The target is a bacterial DUF4258 domain-containing protein.

Target sequence: MPYVLTAHAADAMEKRNIRREWLESVLVAPGRKSPDLVDSSLEHWLRIIPEHDNRVLRVIVNIQANPLRVVTLYFDRTVRGQL

Starting minibinder sequence: GSNSSDLDVENMTMKELAREVRKLDPEDRRLLLALASGKAAPAIAAILSGDDDDDDDDDDDDDDITDQVYLAMARFLKLIRAAQ

Co-folded model of the target and the binder:
């Protein structure tokens, strides 16, 4: 799936130690998608990452962009175990 | 067609967004703060009142709050630029 990273998303991946294969697994097969409550161009795509202690990776994407634009991402501790 | 002004804002770093929101006139600053919610509003107020050598690497590891601040500023700049 084609996508681009914003400068912030690239920085977040480095600072938060998020591997590219984890991001790509979310983009290929998200376990949950939900709309952003404020910005209708954004969605939150979530997936459990078995290779990283079953933590949930939340990826914020601009779905109106072509290619899909990853705006930011982080491991979301508030939903851990709830997918 | 894609919206190129959204790309410009969404491709900004946190520091670049902070620099842009500090250029807002007082009315837009108040609107940004009124539209921010939760813990993002006080953090944005600190950014608006802070200086350019602000080192925001306070190591609380609160990625959720950091991204709430980021998204609030980015969404606001997108709204202002779209209204133009």
């Amino acid at each position: 799936m084609p996508y681009v990273l914003t400068a912030h998303a690239a920085d977040a991946m480095e600072k938060r130690n998020i591997r590219r294969e984890w991001l790509e697994s979310v983009l290929v097969a998200p376990g949950r998608k939900s709309p952003d409550l404020v910005d209708s161009s954004l969605e939150h795509w979530l997936r459990i990452i078995p290779e990283h202690d079953n933590r949930v990776l939340r990826v914020i994407v601009n779905i109106q962009a072509n290619p899909l634009r990853v705006v930011t991402l982080y491991f979301d501790r508030t939903v851990r175990g709830q997918l | 067609g894609s919206n190129s002004s959204d790309l410009d804002v969404e491709n900004m770093t946190m520091k670049e967004l902070a620099r842009e929101v500090r250029k807002l006139d007082p009315e837009d600053r108040r609107l940004l703060l009124a539209l921010a919610s939760g813990k993002a509003a006080p953090a944005i107020a600190a950014i608006l009142s802070g200086d350019d050598d602000d080192d925001d690497d306070d190591d609380d590891d609160d990625d959720d709050i950091t991204d709430q601040v980021y998204l609030a500023m980015a969404r606001f700049l997108k709204l202002i630029r779209a209204a133009q």

All structures and binding outcomes here are computed predictions, and none comes from an experiment.

The leucine 71 to tryptophan and arginine 75 to leucine variant's predicted affinity for the target falls sharply from that of the starting design, the first template. Both positions lie in the binder's fifth helix, where Leu71 grazes target Val71, and Arg75 forms a salt bridge with target Asp36 and lies against Val38 and Asp39. The variant cannot be placed reliably on the target. Tryptophan may be too bulky here, but its effect cannot be separated from the loss of arginine.

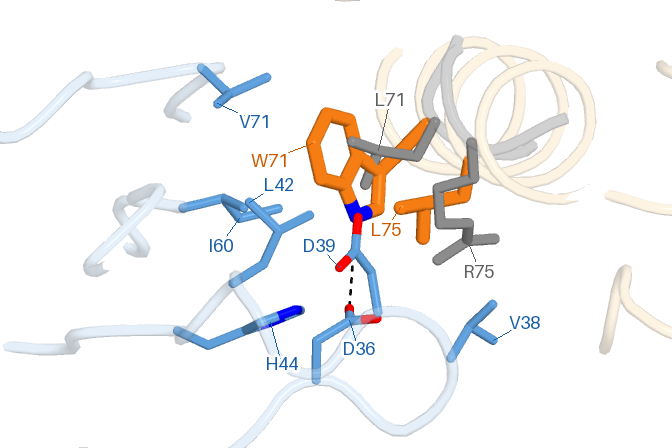
Leucine 71 to tryptophan and arginine 75 to leucine near target Asp36, Val38, Asp39 and Val71, with old side chains gray, new ones orange and target residues blue. In every panel, a dashed line is a polar contact in that particular model; the text goes by what most predictions agree on, which may be fewer bonds.

With asparagine 11 to aspartate and aspartate 67 to leucine applied, predicted binding is greatly reduced, and no dependable complex emerges. In the template, Asn11 of the first helix hydrogen-bonds to the backbone of target Ala7. Asp67, in the fifth helix, hydrogen-bonds to target His8 and Thr72, pairs with Arg16 and rests against Tyr74. Leucine is similar in size, but its hydrocarbon side chain can make none of those polar bonds.

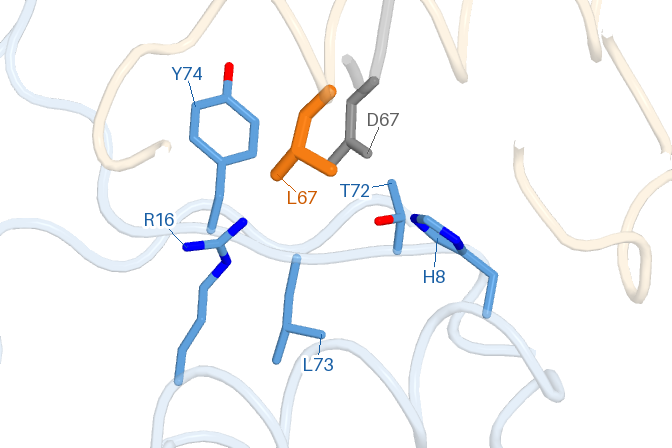
Aspartate 67 to leucine, with target His8, Arg16, Thr72 and Tyr74.

After asparagine 11 to aspartate and tyrosine 70 to histidine, the binder is expected to show a large loss in affinity, and its position on the target is uncertain. Aspartate lacks the amide hydrogens that Asn11 can offer the target backbone. Histidine has a smaller, more polar ring than Tyr70, which lies against target His8 from the fifth helix. Either change could be responsible.

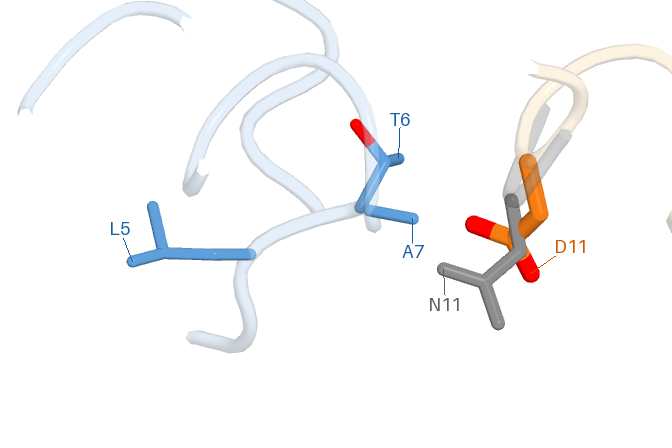
Asparagine 11 to aspartate, with target Leu5, Thr6 and Ala7.

The tyrosine 70 to serine and leucine 71 to methionine variant's computed affinity drops steeply. Serine removes the ring that meets target His8, while methionine puts a more flexible chain where leucine skims target Val71. The model finds no convincing arrangement, perhaps because these neighbors normally supply a firm nonpolar surface together.

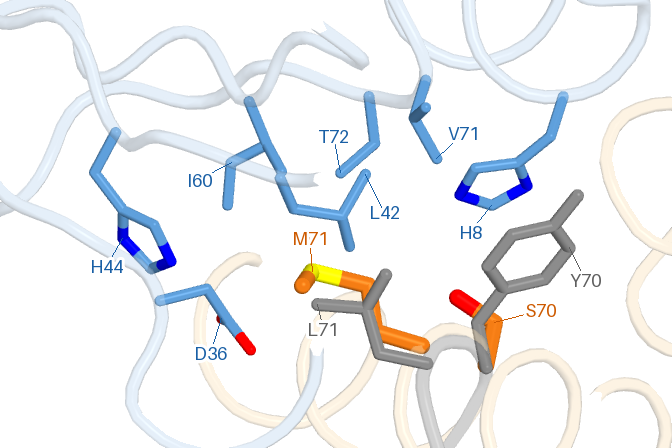
Tyrosine 70 to serine and leucine 71 to methionine, with target His8, Ile60, Val71 and Thr72.

With leucine 31 to alanine and aspartate 64 to glutamate applied, predicted binding is enhanced, and this variant becomes the template. Position 31, in the third helix, has no lasting target contact in either form. In the fifth helix, Glu64 rests against target Tyr74 as aspartate did, but also brings its negative charge near target Asp76. That should be unfavorable, so these contacts do not explain the gain.

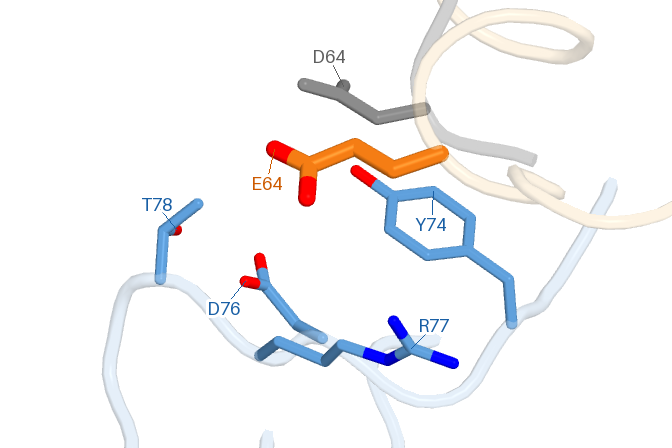
Aspartate 64 to glutamate, with target Tyr74, Asp76, Arg77 and Thr78.

After glutamate 64 to glycine and leucine 71 to alanine, the binder is predicted to lose much of the template's affinity and has no well-defined placement. Glycine leaves no side chain to meet target Tyr74 and tends to loosen helices. Alanine is probably too short to replace Leu71, which in this template sits against Ile60 and Thr72 on the target's strands.

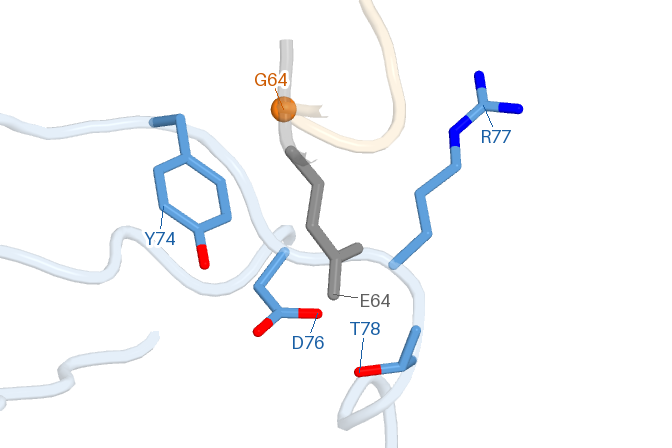
Glutamate 64 to glycine, with target Tyr74, Asp76 and Thr78.

The methionine 12 to proline and aspartate 63 to lysine variant's modelled affinity decreases greatly. Loop position 12 only brushes target His8 either way. Asp63, in the fifth helix, forms a salt bridge with target Arg16, and lysine stays against that arginine without the bridge, probably repelling it. Binder Asn11 gains contact with target Thr6 and Ala7, while binder Glu10 loses its close fit against Asn62 and Val71, so the disturbance reaches the first helix too.

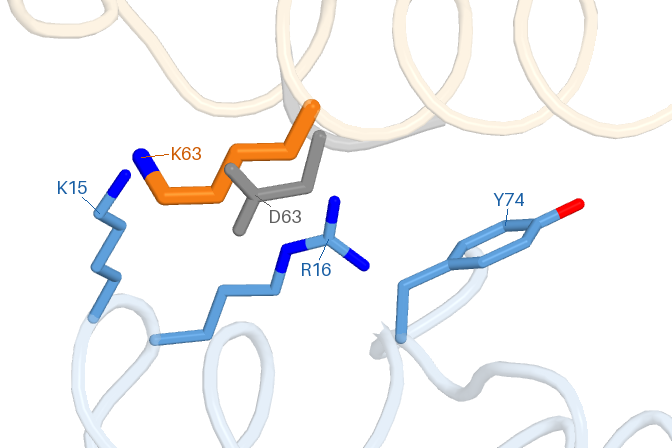
Aspartate 63 to lysine, with target Lys15, Arg16 and Tyr74.

With asparagine 11 to histidine and aspartate 63 to tyrosine applied, binding is expected to be much weaker. Asn11 only skims target Thr6 and Ala7 in this template, and histidine leans on target Arg69 instead. Tyr63 still touches target Arg16 but cannot form a salt bridge, suggesting that contact without a complementary charge is not enough here.

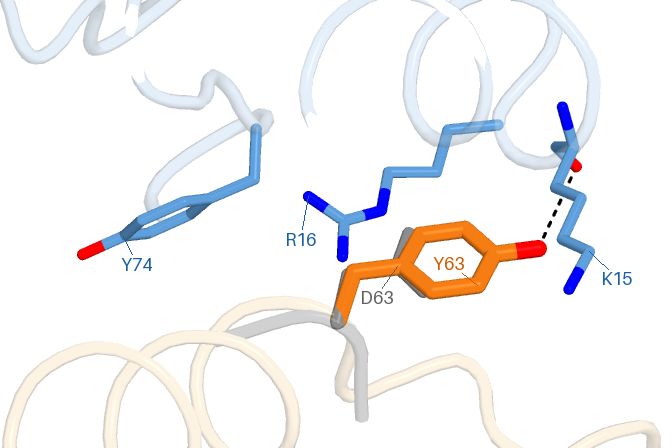
Aspartate 63 to tyrosine, with target Lys15, Arg16 and Tyr74.

After aspartate 67 to glutamate and tyrosine 70 to glutamate, the binder shows a large predicted loss in affinity and cannot be positioned with any certainty. Glu67 keeps the charge, but its extra carbon may push the carboxylate out of register with target His8, Arg16 and Thr72. Glu70 also replaces the ring beside target His8 with another acid, so length at position 67 is not tested alone.

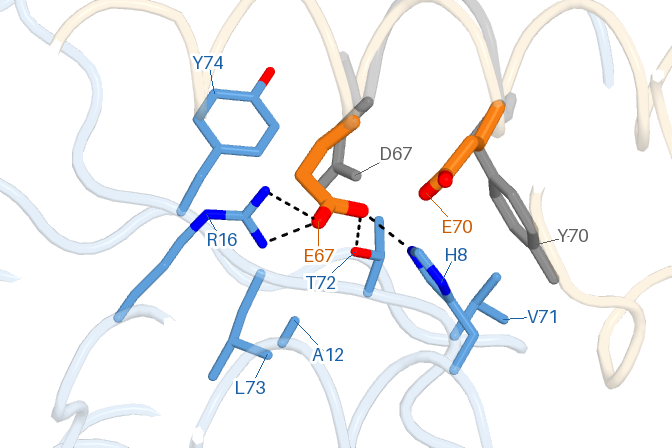
Aspartate 67 to glutamate and tyrosine 70 to glutamate, with target His8, Arg16, Thr72 and Tyr74.

The glutamate 10 to lysine and glutamate 64 to tyrosine variant's predicted affinity is far lower. From the first helix, Glu10 forms a salt bridge with target Arg69 and a hydrogen bond with Asn62, despite lying near the like-charged Asp39. Lysine gives up both bonds to pair with Asp39 and touch Leu42, apparently a poor exchange. Tyr64 keeps the contact with target Tyr74, but binder Leu71 comes away from Ile60 and Thr72.

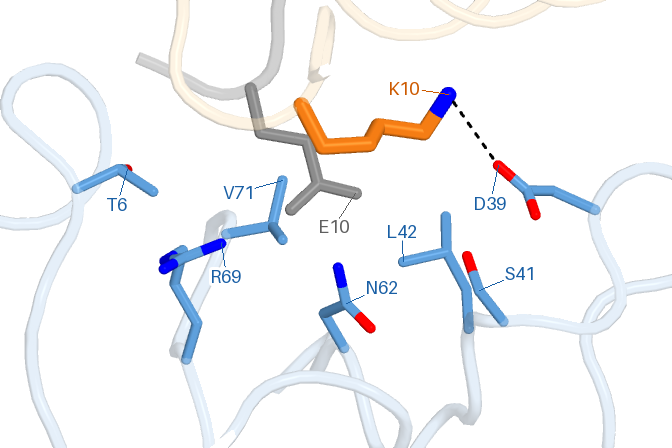
Glutamate 10 to lysine, with target Asp39, Leu42, Asn62 and Arg69.

With glutamate 10 to asparagine and tyrosine 70 to aspartate applied, computed binding is strongly reduced, and the geometry of the complex is unresolved. Asparagine is shorter than glutamate and neutral, so it cannot keep the salt bridge to target Arg69. Aspartate offers no ring for target His8. Separate parts of the interface are probably weakened at once.

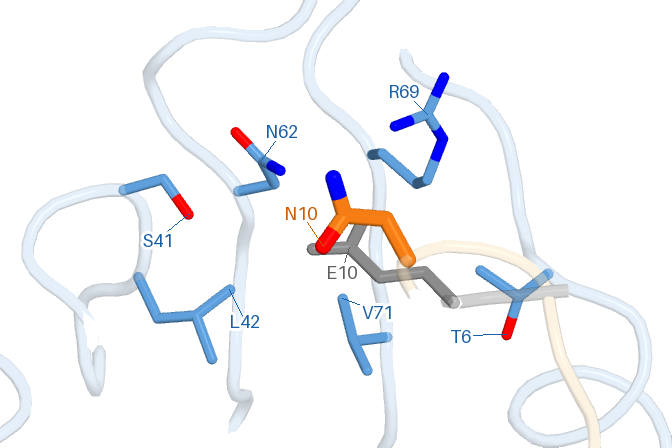
Glutamate 10 to asparagine, laid onto the earlier design's pose, with target Asn62, Arg69 and Val71.

After aspartate 59 to glycine and glutamate 64 to arginine, the binder shows a predicted gain in affinity, and both replacements enter the template. Arg64 keeps the contact with target Tyr74, reaches Thr78 and removes the like-charge pairing with Asp76. Loop position 59 makes no regular target contact before or after. Elsewhere, binder Leu7 settles against target Arg69 and binder Asp60 pairs with target Arg55. Arginine's reach and charge plausibly help, though glycine may also let the loop adjust.

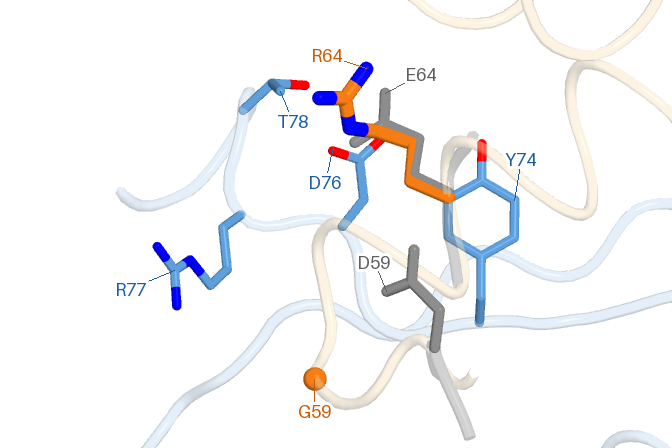
Aspartate 59 to glycine and glutamate 64 to arginine, with target Tyr74, Asp76 and Thr78.

The aspartate 61 to alanine and aspartate 67 to leucine variant's expected affinity decreases sharply, with no trustworthy binding arrangement. Alanine removes the salt bridge from the binder's loop to target Arg77, and leucine again removes the polar bonds to His8, Arg16 and Thr72. A similar result with a different partner replacement strengthens the case that Asp67 is an anchor.

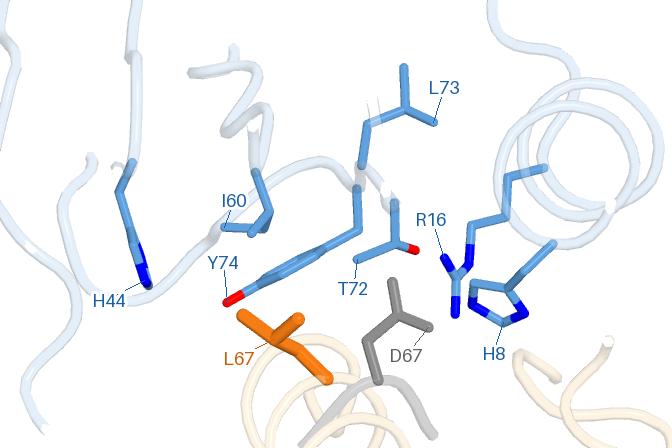
Aspartate 67 to leucine, with target His8, Arg16, Thr72 and Tyr74.

With arginine 64 to methionine and aspartate 67 to arginine applied, predicted binding is greatly reduced, and the model cannot settle on a complex. Methionine takes away the charged tip of a side chain that meets target Tyr74 and Thr78. Arg67 puts a long, positive side chain where a short acid pairs with target Arg16, probably causing both crowding and repulsion.

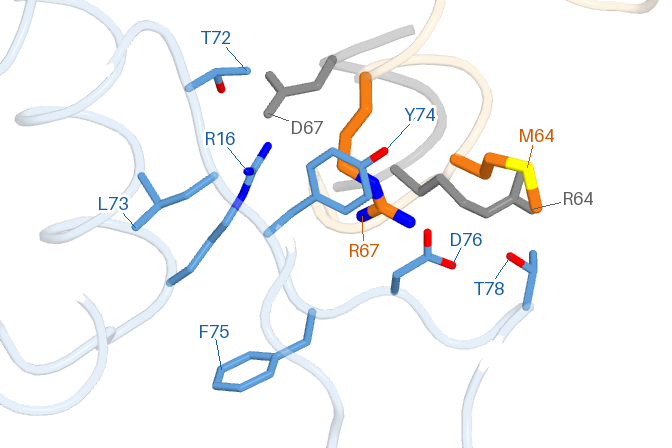
Arginine 64 to methionine and aspartate 67 to arginine, with target Arg16, Thr72, Tyr74 and Thr78.

After aspartate 63 to glutamate and leucine 71 to lysine, the binder is expected to show a loss in affinity. Glu63 touches target Arg16 and Tyr74 but loses the salt bridge, so charge alone appears insufficient. Lys71 stays against target Ile60 and pairs with Asp36, but leaves Thr72. Binder Asp8 and Arg75 gain salt bridges to target Arg69 and Asp39 respectively, while the bridge from binder Asp60 and some contacts of Leu7 and Glu10 disappear. The new charge pairs do not seem to compensate.

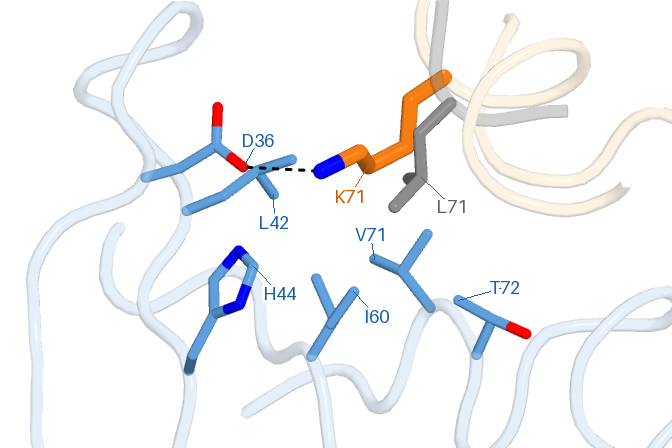
Leucine 71 to lysine, with target Asp36, Leu42, Ile60 and Thr72.

The glutamate 10 to methionine and aspartate 60 to tyrosine variant's modelled affinity decreases. Methionine loses the bonds to target Asn62 and Arg69 and only grazes nearby residues, including Leu42 and Val71. In the binder's loop, tyrosine loses the salt bridge to target Arg55 and keeps just a light touch on Arg77. Binder Leu7 and Leu71 also shed contacts. Neither larger, neutral side chain appears to make up for the acid it replaces.

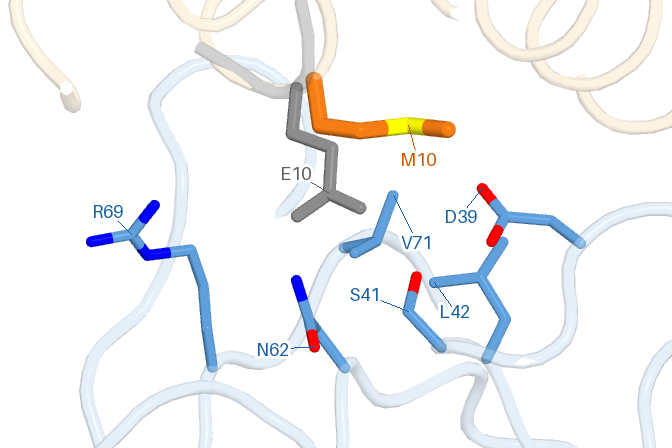
Glutamate 10 to methionine, with target Leu42, Asn62, Arg69 and Val71.

With glutamate 10 to histidine and tyrosine 70 to glutamine applied, predicted binding is much reduced. His10 hydrogen-bonds to target Asp39 and lies against Leu42 and Val71, leaving Asn62 and Arg69. Gln70 keeps contact with target His8 and adds a hydrogen bond to it. However, binder Leu7 loses target Arg69, and binder Leu71 loses Ile60 and Thr72, suggesting that the new bonds come with a poorer overall fit.

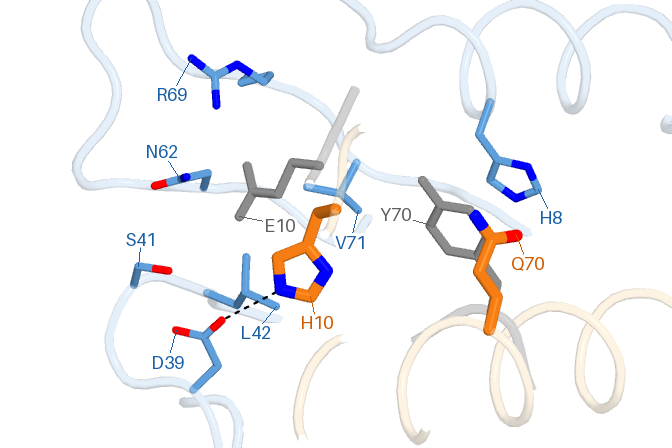
Glutamate 10 to histidine and tyrosine 70 to glutamine, with target His8, Asp39, Asn62 and Arg69.

After glutamine 68 to glutamate and arginine 75 to alanine, the binder shows a predicted gain in affinity, and both replacements are kept. Position 68, in the fifth helix, has no persistent target contact in either form. Ala75 gives up the salt bridge to target Asp36 and only brushes Val38 and Asp39. These contacts do not account for the gain, although alanine does favor helices. Arg75 appears dispensable, which points more toward Trp71 as the problem in the first variant.

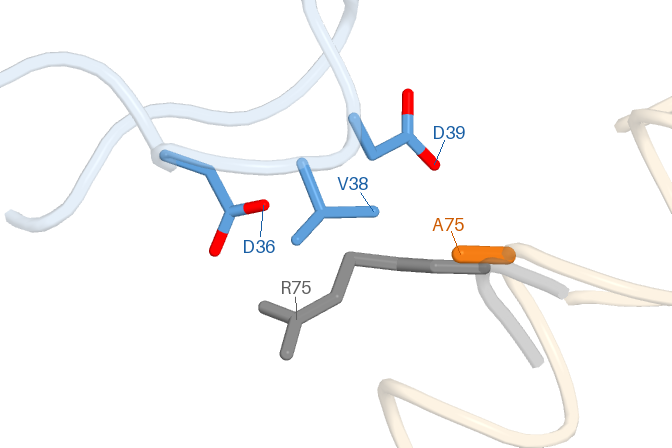
Arginine 75 to alanine, with target Asp36, Val38 and Asp39.

This variant is the best overall, with a confidently modelled interface and much stronger predicted binding than the starting design. It differs from the start by leucine 31 to alanine, aspartate 59 to glycine, aspartate 64 to arginine, glutamine 68 to glutamate and arginine 75 to alanine.

Final sequence: GSNSSDLDVENMTMKELAREVRKLDPEDRRALLALASGKAAPAIAAILSGDDDDDDDDGDDDDRITDEVYLAMAAFLKLIRAAQ

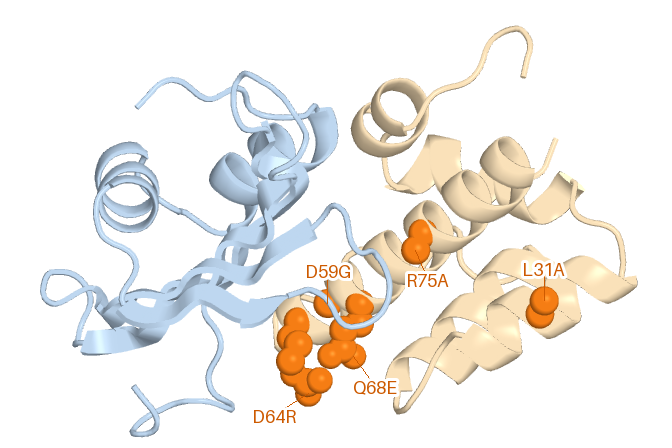
The whole final complex, with the target pale blue, the binder pale orange and side chains that differ from the start as orange spheres.

The predictions favor a binder that keeps three acids in place: Asp67 against target His8, Arg16 and Thr72, Asp63 paired with Arg16, and Glu10 bonded to Asn62 and Arg69. Beside them, they favor the ring of Tyr70 against target His8 and the branched, nonpolar Leu71 against Ile60. Position 64 does best with arginine lying along target Tyr74 and Thr78, while position 75 can be small. Binder Leu7, Leu35 and Lys78 complete the interface at target Arg69, Val38 and Asp39 respectively, though none is varied.

The changes to avoid are neutralizing or reversing those three acids, lengthening either aspartate, making position 70 smaller and more polar, and replacing Leu71. Because replacements always come in pairs, these preferences are inferences, strongest where a position fares poorly with several different partners. A new salt bridge or hydrogen bond is not in itself a sign of better predicted binding when established contacts are lost with it.